# Nanobody mutations against a cyanobacterial HicB antitoxin

The nanobody covered a surface built from a short strand, its flanking loops and a neighbouring helix, with acidic side chains toward one end and nonpolar ones toward the other. This surface belonged to a HicB family antitoxin of a type II toxin-antitoxin system from Cyanophyceae. Every structure and binding outcome here was computed, and none was measured.

Target sequence, possibly one domain of the protein: MAQSKEVQGQSLEYYLSLKYPMSLYPEEDGGYTVIIPDLPGCLAQGDTLEEALENINEARELWIETVYRGNKKTIPSPSKRNSKVSSDS

Starting nanobody sequence: QVQLQESGGGLVQAGGSLRLSCTTSGRPASLYDVSWFRQAPGEEREFVGAISRRGGSTDYADSVKGRFTISRDNAKNTFYLQMNSLKTEDTAVYYCAAESRVYVADGEPLVYWGQGTQVTVSS

Predicted starting complex, target first:
Amino acid sequence: MAQSKEVQGQSLEYYLSLKYPMSLYPEEDGGYTVIIPDLPGCLAQGDTLEEALENINEARELWIETVYRGNKKTIPSPSKRNSKVSSDS
Amino acid sequence: QVQLQESGGGLVQAGGSLRLSCTTSGRPASLYDVSWFRQAPGEEREFVGAISRRGGSTDYADSVKGRFTISRDNAKNTFYLQMNSLKTEDTAVYYCAAESRVYVADGEPLVYWGQGTQVTVSS
């Protein structure tokens, strides 16, 4: 019961649905590194952008699942983009 | 996530051949370097060989060099271990392992394991 007392306020599916900003770094060797700064230690690499994006999505899911099931710390909320960014979307 | 499934194990006579397969599902096989390991009863898990994501680089344990060949077919999400000139000491459970480029904590990549397939070499 005490271990099931949730550090997180929502379901695992809720956290898996959150949209996190990502930092993309083209590497000198032609590959890519992608980082999710809001999720410390969550990063992935790929030889193409498509591979790097596939891998970072996997990293995000595993990071969230691990922290959720560990039930020791909260899953950070996604950082918001600057509200002054002008966009037609 | 990615799941690995070995198949092709079984009973084979010494001197014979067997081909193991390892199929990925959930994510493209091209994302992973793949290694084969084996474990005989009462023994530590032993490296057998590895193949790079693009298939251009392979490495083998001395005990299997010249007899075993690792290959991959990324379009079929499948990896192979061709075992020739089998010996009774090759008897083991064989595992495939996929090393990702995914990091969730300390900069060590995540490695995914299959459940293994039994190979038994009779004399």

Numbering ran sequentially along each chain, without an antibody scheme. In the starting model, the binder's CDR3 lay along the target strand, with R101, Y103 and A105 making backbone hydrogen bonds to target Q45, L43 and G41, respectively. Binder V102 and V104 faced the helix. Binder R53, R54 and R101 formed salt bridges with target D47, and binder R27 with target E58 and E61. Each trial was built on and compared with the incumbent, the best design so far.

## Trial 1: R101→E and V104→L

Per the model, R101→E with V104→L probably lowered affinity sharply. Binder R101 had paired with target D47, while V104 had rested against target A59, L62 and W63. The variant could not be placed reliably. Repulsion between glutamate and D47 was a plausible cause, but the larger leucine may also have contributed. The starting design remained the incumbent.

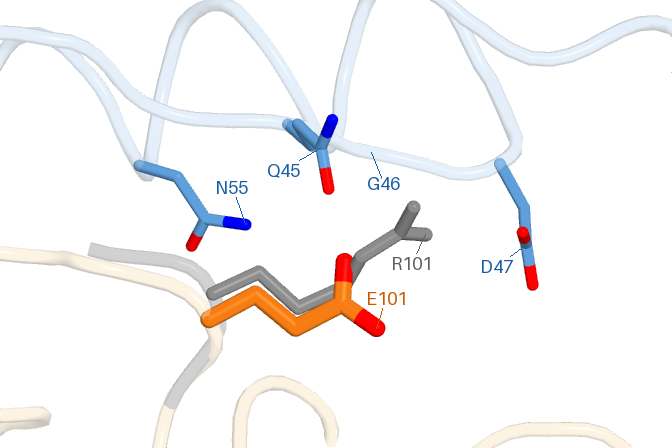
R101→E near target Q45, G46, D47 and N55, with the old side chain gray, the new one orange and target residues blue. These views use one predicted model apiece and draw its polar contacts as dashes; some don't hold up in repeat predictions, and the text doesn't count them.

## Trial 2: A105→L

All told, the A105→L variant was predicted to bind more strongly. Alanine at this CDR3 position had offered only a backbone hydrogen bond to target G41. Leucine gave that up but reached target W63 and T66, and binder V104 gained a backbone bond to target C42. Covering more nonpolar surface apparently outweighed the losses, which included the bridge from binder R27 to target E61. This variant became the incumbent.

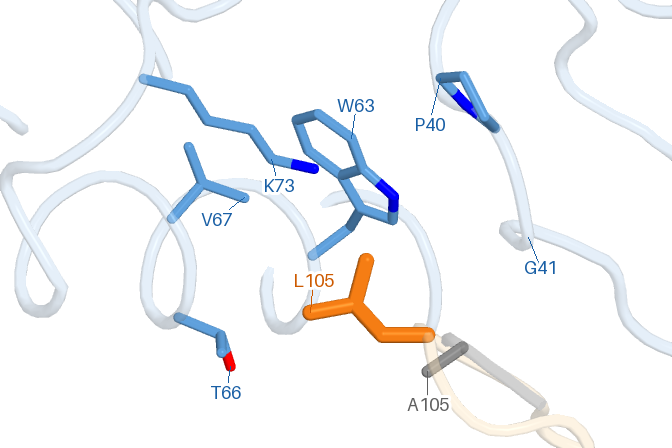
A105→L beside target G41, W63, T66 and V67.

## Trial 3: R53→H

The bottom line on R53→H was far poorer predicted binding. This CDR2 arginine had formed a salt bridge with target D47, and the histidine variant had no dependable binding geometry. Histidine, shorter and mostly uncharged at neutral pH, probably could not sustain the pairing. The incumbent kept R53.

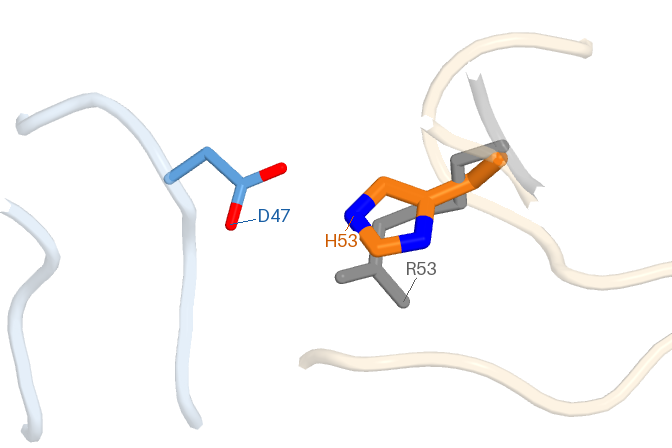
R53→H near target D47, with the variant laid onto the earlier design's pose.

## Trial 4: V104→W

The thing to know about V104→W was that it greatly weakened the modelled interaction. In the incumbent, this CDR3 valine sat against target L62 and W63 and bonded to the backbone of target C42. No trustworthy complex emerged with tryptophan, whose double ring was probably too bulky for the space beside the helix. Valine stayed.

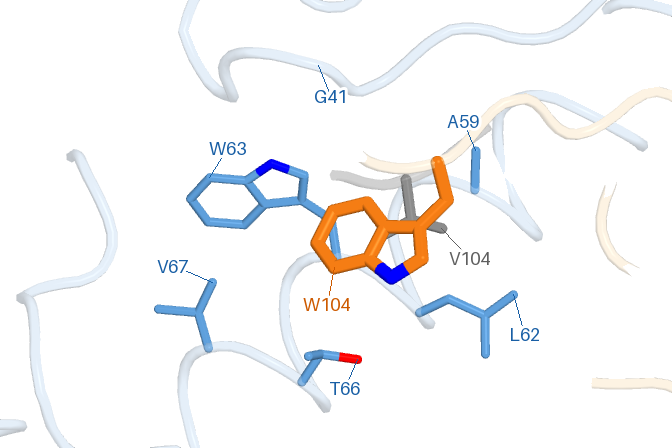
V104→W among target A59, L62, W63 and T66.

## Trial 5: L105→F

Against the target, L105→F made for a better predicted binder. Phenylalanine kept leucine's contacts with target W63 and T66, extended to V67 and restored the backbone bond to G41, while binder V104 lost its bond to target C42. Elsewhere, binder R27 regained target E61 and binder Y32 bonded to target E58. The aromatic ring seemed to cover this largely nonpolar patch more fully. F105 was carried forward.

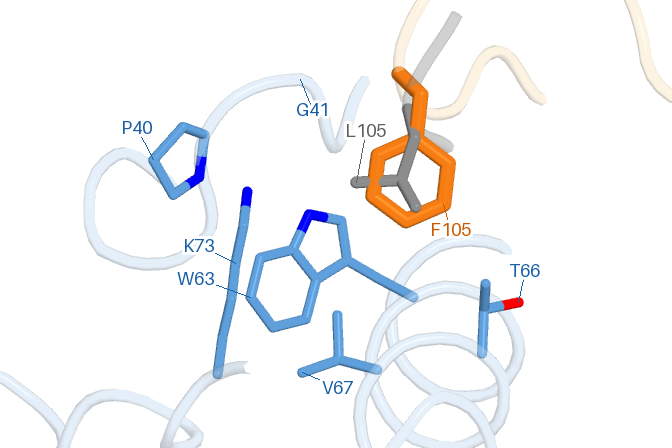
L105→F beside target G41, W63, T66 and V67.

## Trial 6: R101→Y

According to the model, R101→Y probably reduced affinity by a wide margin. Tyrosine preserved the backbone bond to target Q45 and still lay against Q45 and G46, but lost the additional hydrogen bond to Q45 and the salt bridge to target D47. Covering the strand without a positive charge appeared insufficient. The incumbent stood.

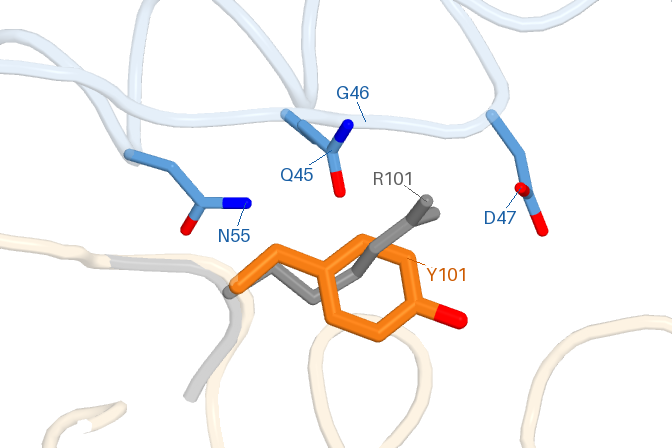
R101→Y near target Q45, G46, D47 and N55.

## Trial 7: V102→Q

Overall, the V102→Q variant bound far more weakly in the prediction. Glutamine retained valine's contacts with target N55, E58 and A59 and added hydrogen bonds to E58 and the N55 backbone. In CDR1, binder R27 gained a bond to target N55 but lost its bridges to E54 and E61, and binder L31 lost contact with E54. Those losses may have outweighed the gains, though the contacts did not clearly explain so large a drop. The mutation was not kept.

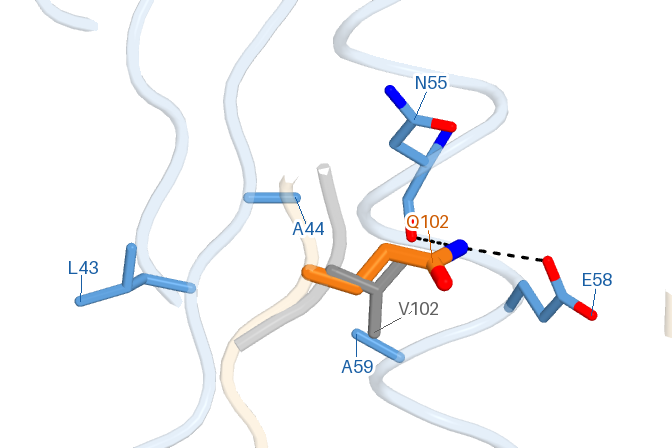
V102→Q among target L43, A44, N55, E58 and A59.

## Trial 8: R27→I and Y103→W

For R27→I with Y103→W, the computed result was much poorer binding. Binder R27 had bridged target E54, E58 and E61, whereas isoleucine made no lasting contact. Binder W103 kept tyrosine's strand contacts and added target A44. The nanobody shifted, bringing its R53 and R54 to target E58. Either the lost charge or the larger ring could have been responsible, and neither mutation was retained.

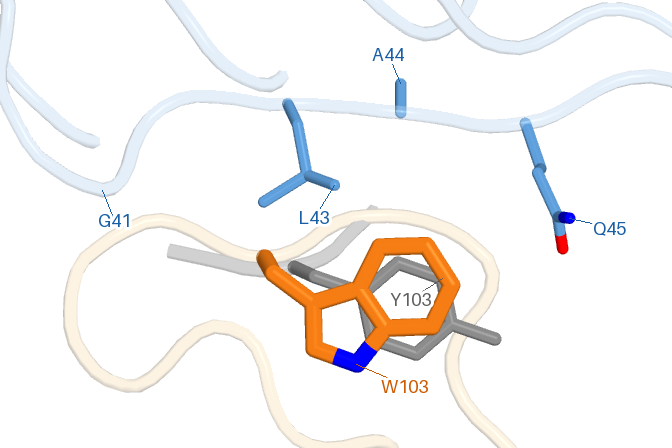
Y103→W alongside target G41, L43, A44 and Q45.

## Trial 9: R101→L

The main point about R101→L was that it weakened the predicted interaction. Leucine still touched target Q45 and bonded to its backbone, but lost the other Q45 hydrogen bond, the G46 contact and the D47 salt bridge. The missing charge was again a likely cause, although the contacts did not show why leucine cost less than tyrosine. R101 stayed.

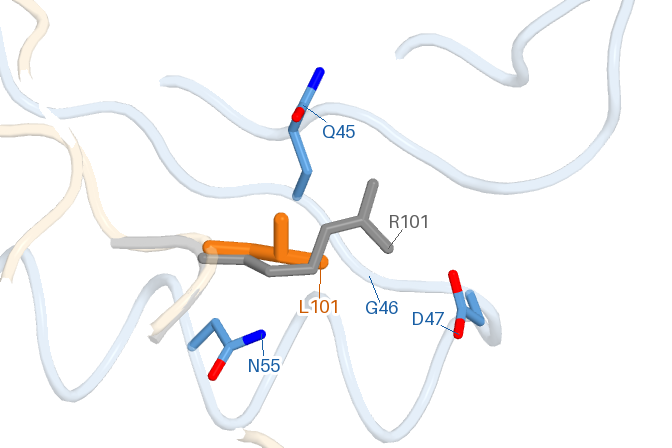
R101→L near target Q45, G46, D47 and N55.

## Trial 10: L31→S and V102→Q

Together, L31→S and V102→Q made for a better binder in the model. In CDR1, L31 had leaned on target E51 and E54, while serine hydrogen-bonded to E51. Binder Q102 again bonded to target E58 and the N55 backbone. Binder R101 gained a salt bridge to target E51, and binder R27 gained a bond to target N55 and lost E61, this time keeping E54.

Since V102→Q alone had fared badly on the same incumbent, its effect appeared to depend on position 31. A small polar residue there may have let the arginines settle among the target's glutamates, but serine was not tested alone. The double mutant became the incumbent.

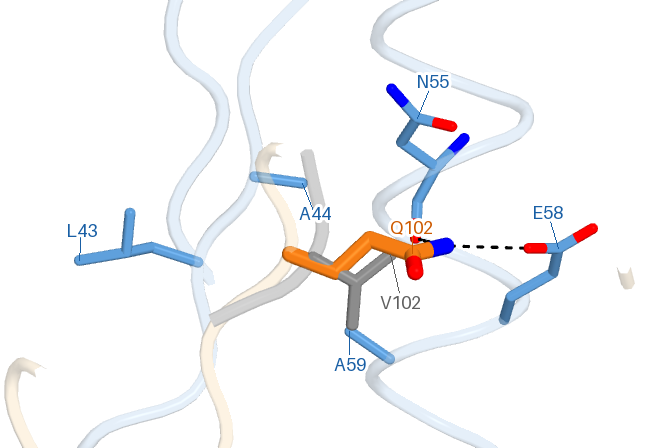
V102→Q beside target N55, E58 and A59.

## Trial 11: R101→G

Per the model, R101→G probably cost a great deal of affinity. The arginine now bridged both target D47 and E51, and without it the nanobody found no convincing placement. Glycine removed the whole side chain and may also have loosened the backbone that paired with target Q45. The incumbent was unchanged.

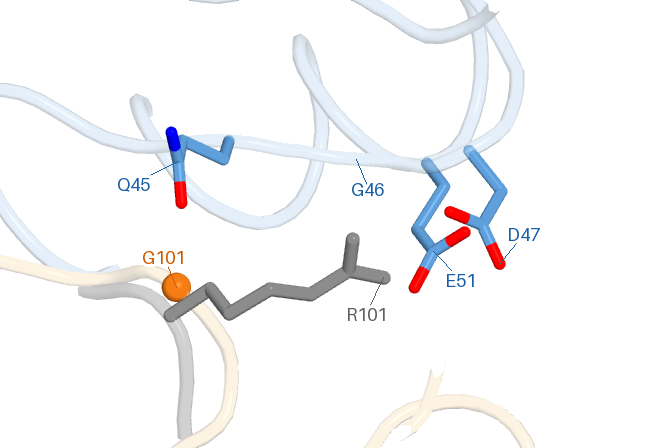
R101→G near target Q45, G46, D47 and E51.

## Trial 12: R27→K and V104→A

All told, the variant with R27→K and V104→A was expected to bind much more weakly. Binder R27 had engaged target E54, N55 and E58, and V104 had nestled against target A59, L62 and W63. The new complex was too uncertain to assign contacts. Lysine kept the charge but had less hydrogen-bonding capacity, and alanine offered less nonpolar surface, so either could have mattered. Both were dropped.

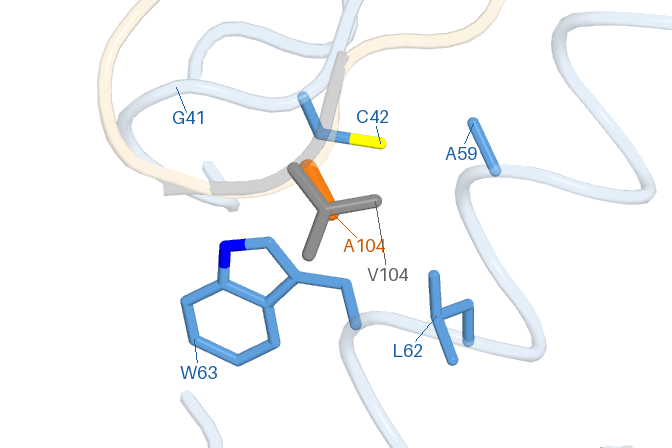
V104→A among target G41, C42, A59, L62 and W63.

## Trial 13: R101→M

The verdict on R101→M was far poorer computed binding. Methionine stayed against target Q45 and kept the backbone bond, but lost the G46 contact and the bridges to D47 and E51. This suggested that a long, flexible side chain could not stand in for a charged one. The incumbent retained arginine.

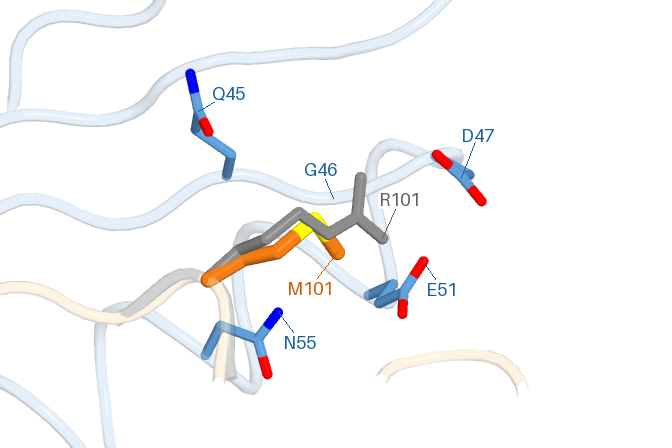
R101→M near target Q45, G46, D47, E51 and N55.

## Trial 14: R27→G

The thing to note about R27→G was that it weakened the modelled interaction. The salt bridges to target E54 and E58 and the hydrogen bond to N55 disappeared, and glycine formed nothing persistent in their place. The penalty was smaller than for glycine at binder position 101, suggesting a supporting role for this CDR1 arginine. R27 was kept.

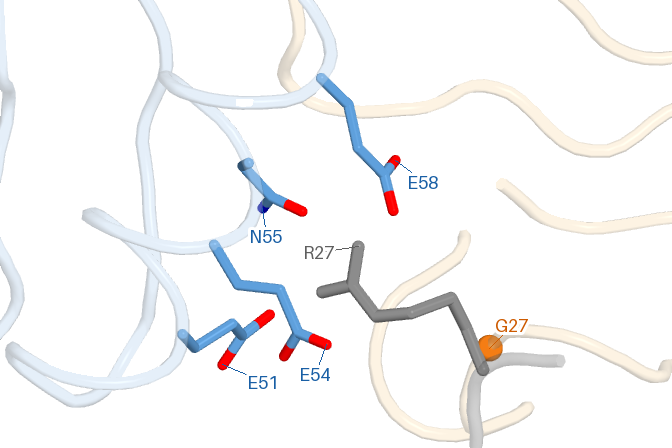
R27→G near target E51, E54, N55 and E58.

## Trial 15: R101→M and Y103→Q

Against the target, R101→M with Y103→Q made for a far worse predicted binder. The original residues had paired with the target strand at Q45 and L43, and the variant had no reliable fit. Methionine alone had already been very costly, so the effect of losing the tyrosine ring remained unclear. The incumbent held.

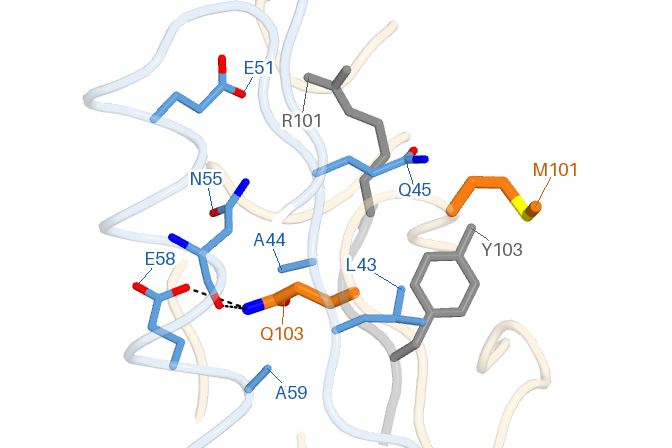
R101→M and Y103→Q near target L43, A44, Q45, E51 and N55.

## Trial 16: R54→N and R101→Y

By the model's estimate, R54→N with R101→Y probably lowered affinity steeply. Both binder arginines had bridged target D47, and R101 had also reached E51. With neutral replacements, no well-defined complex formed. Lost charge pairing was the likely reason, but R101→Y had been damaging alone on an earlier incumbent, so the share of R54→N was unknown. Neither was adopted.

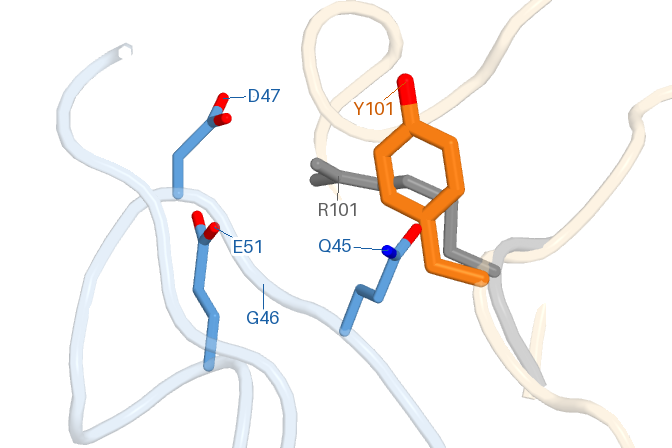
R101→Y near target Q45, G46, D47 and E51.

## Final design: L31→S, V102→Q and A105→F

The best design overall came from trial 10. It was predicted to bind far better than the start, with moderate confidence in the modelled interface.

Final sequence: QVQLQESGGGLVQAGGSLRLSCTTSGRPASSYDVSWFRQAPGEEREFVGAISRRGGSTDYADSVKGRFTISRDNAKNTFYLQMNSLKTEDTAVYYCAAESRQYVFDGEPLVYWGQGTQVTVSS

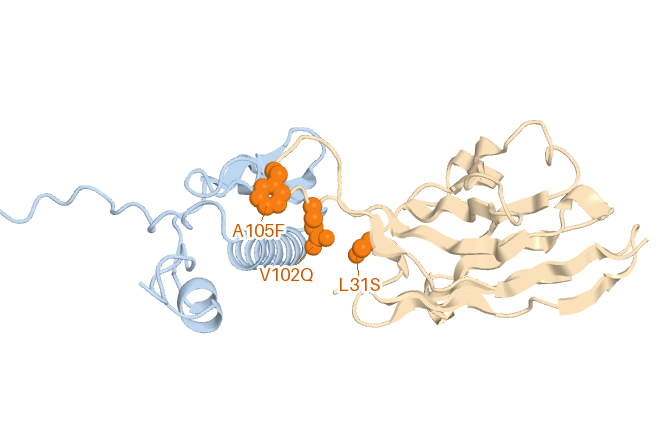
The whole final complex, with the target pale blue, the binder pale orange and side chains that differ from the start as orange spheres.

## What this target wanted from a binder

The predictions favored a CDR3 paired with the target strand through the backbones of positions 101 and 103, with arginines facing the acidic surface. Binder R101, beside target D47 and E51, outperformed every replacement tried. Single mutations also supported binder R53 and R27, whereas R54 and Y103 were never changed alone.

At the nonpolar end of the site, the preferred size depended on position. Binder position 105 favored phenylalanine over leucine over alanine, while 104 did best with a compact valine. Along the acidic stretch of helix, binder S31 and Q102 were favored as a pair. The predictions argued against removing the charge at binder positions 27, 53 or 101, placing tryptophan at 104, or introducing Q102 while L31 remained.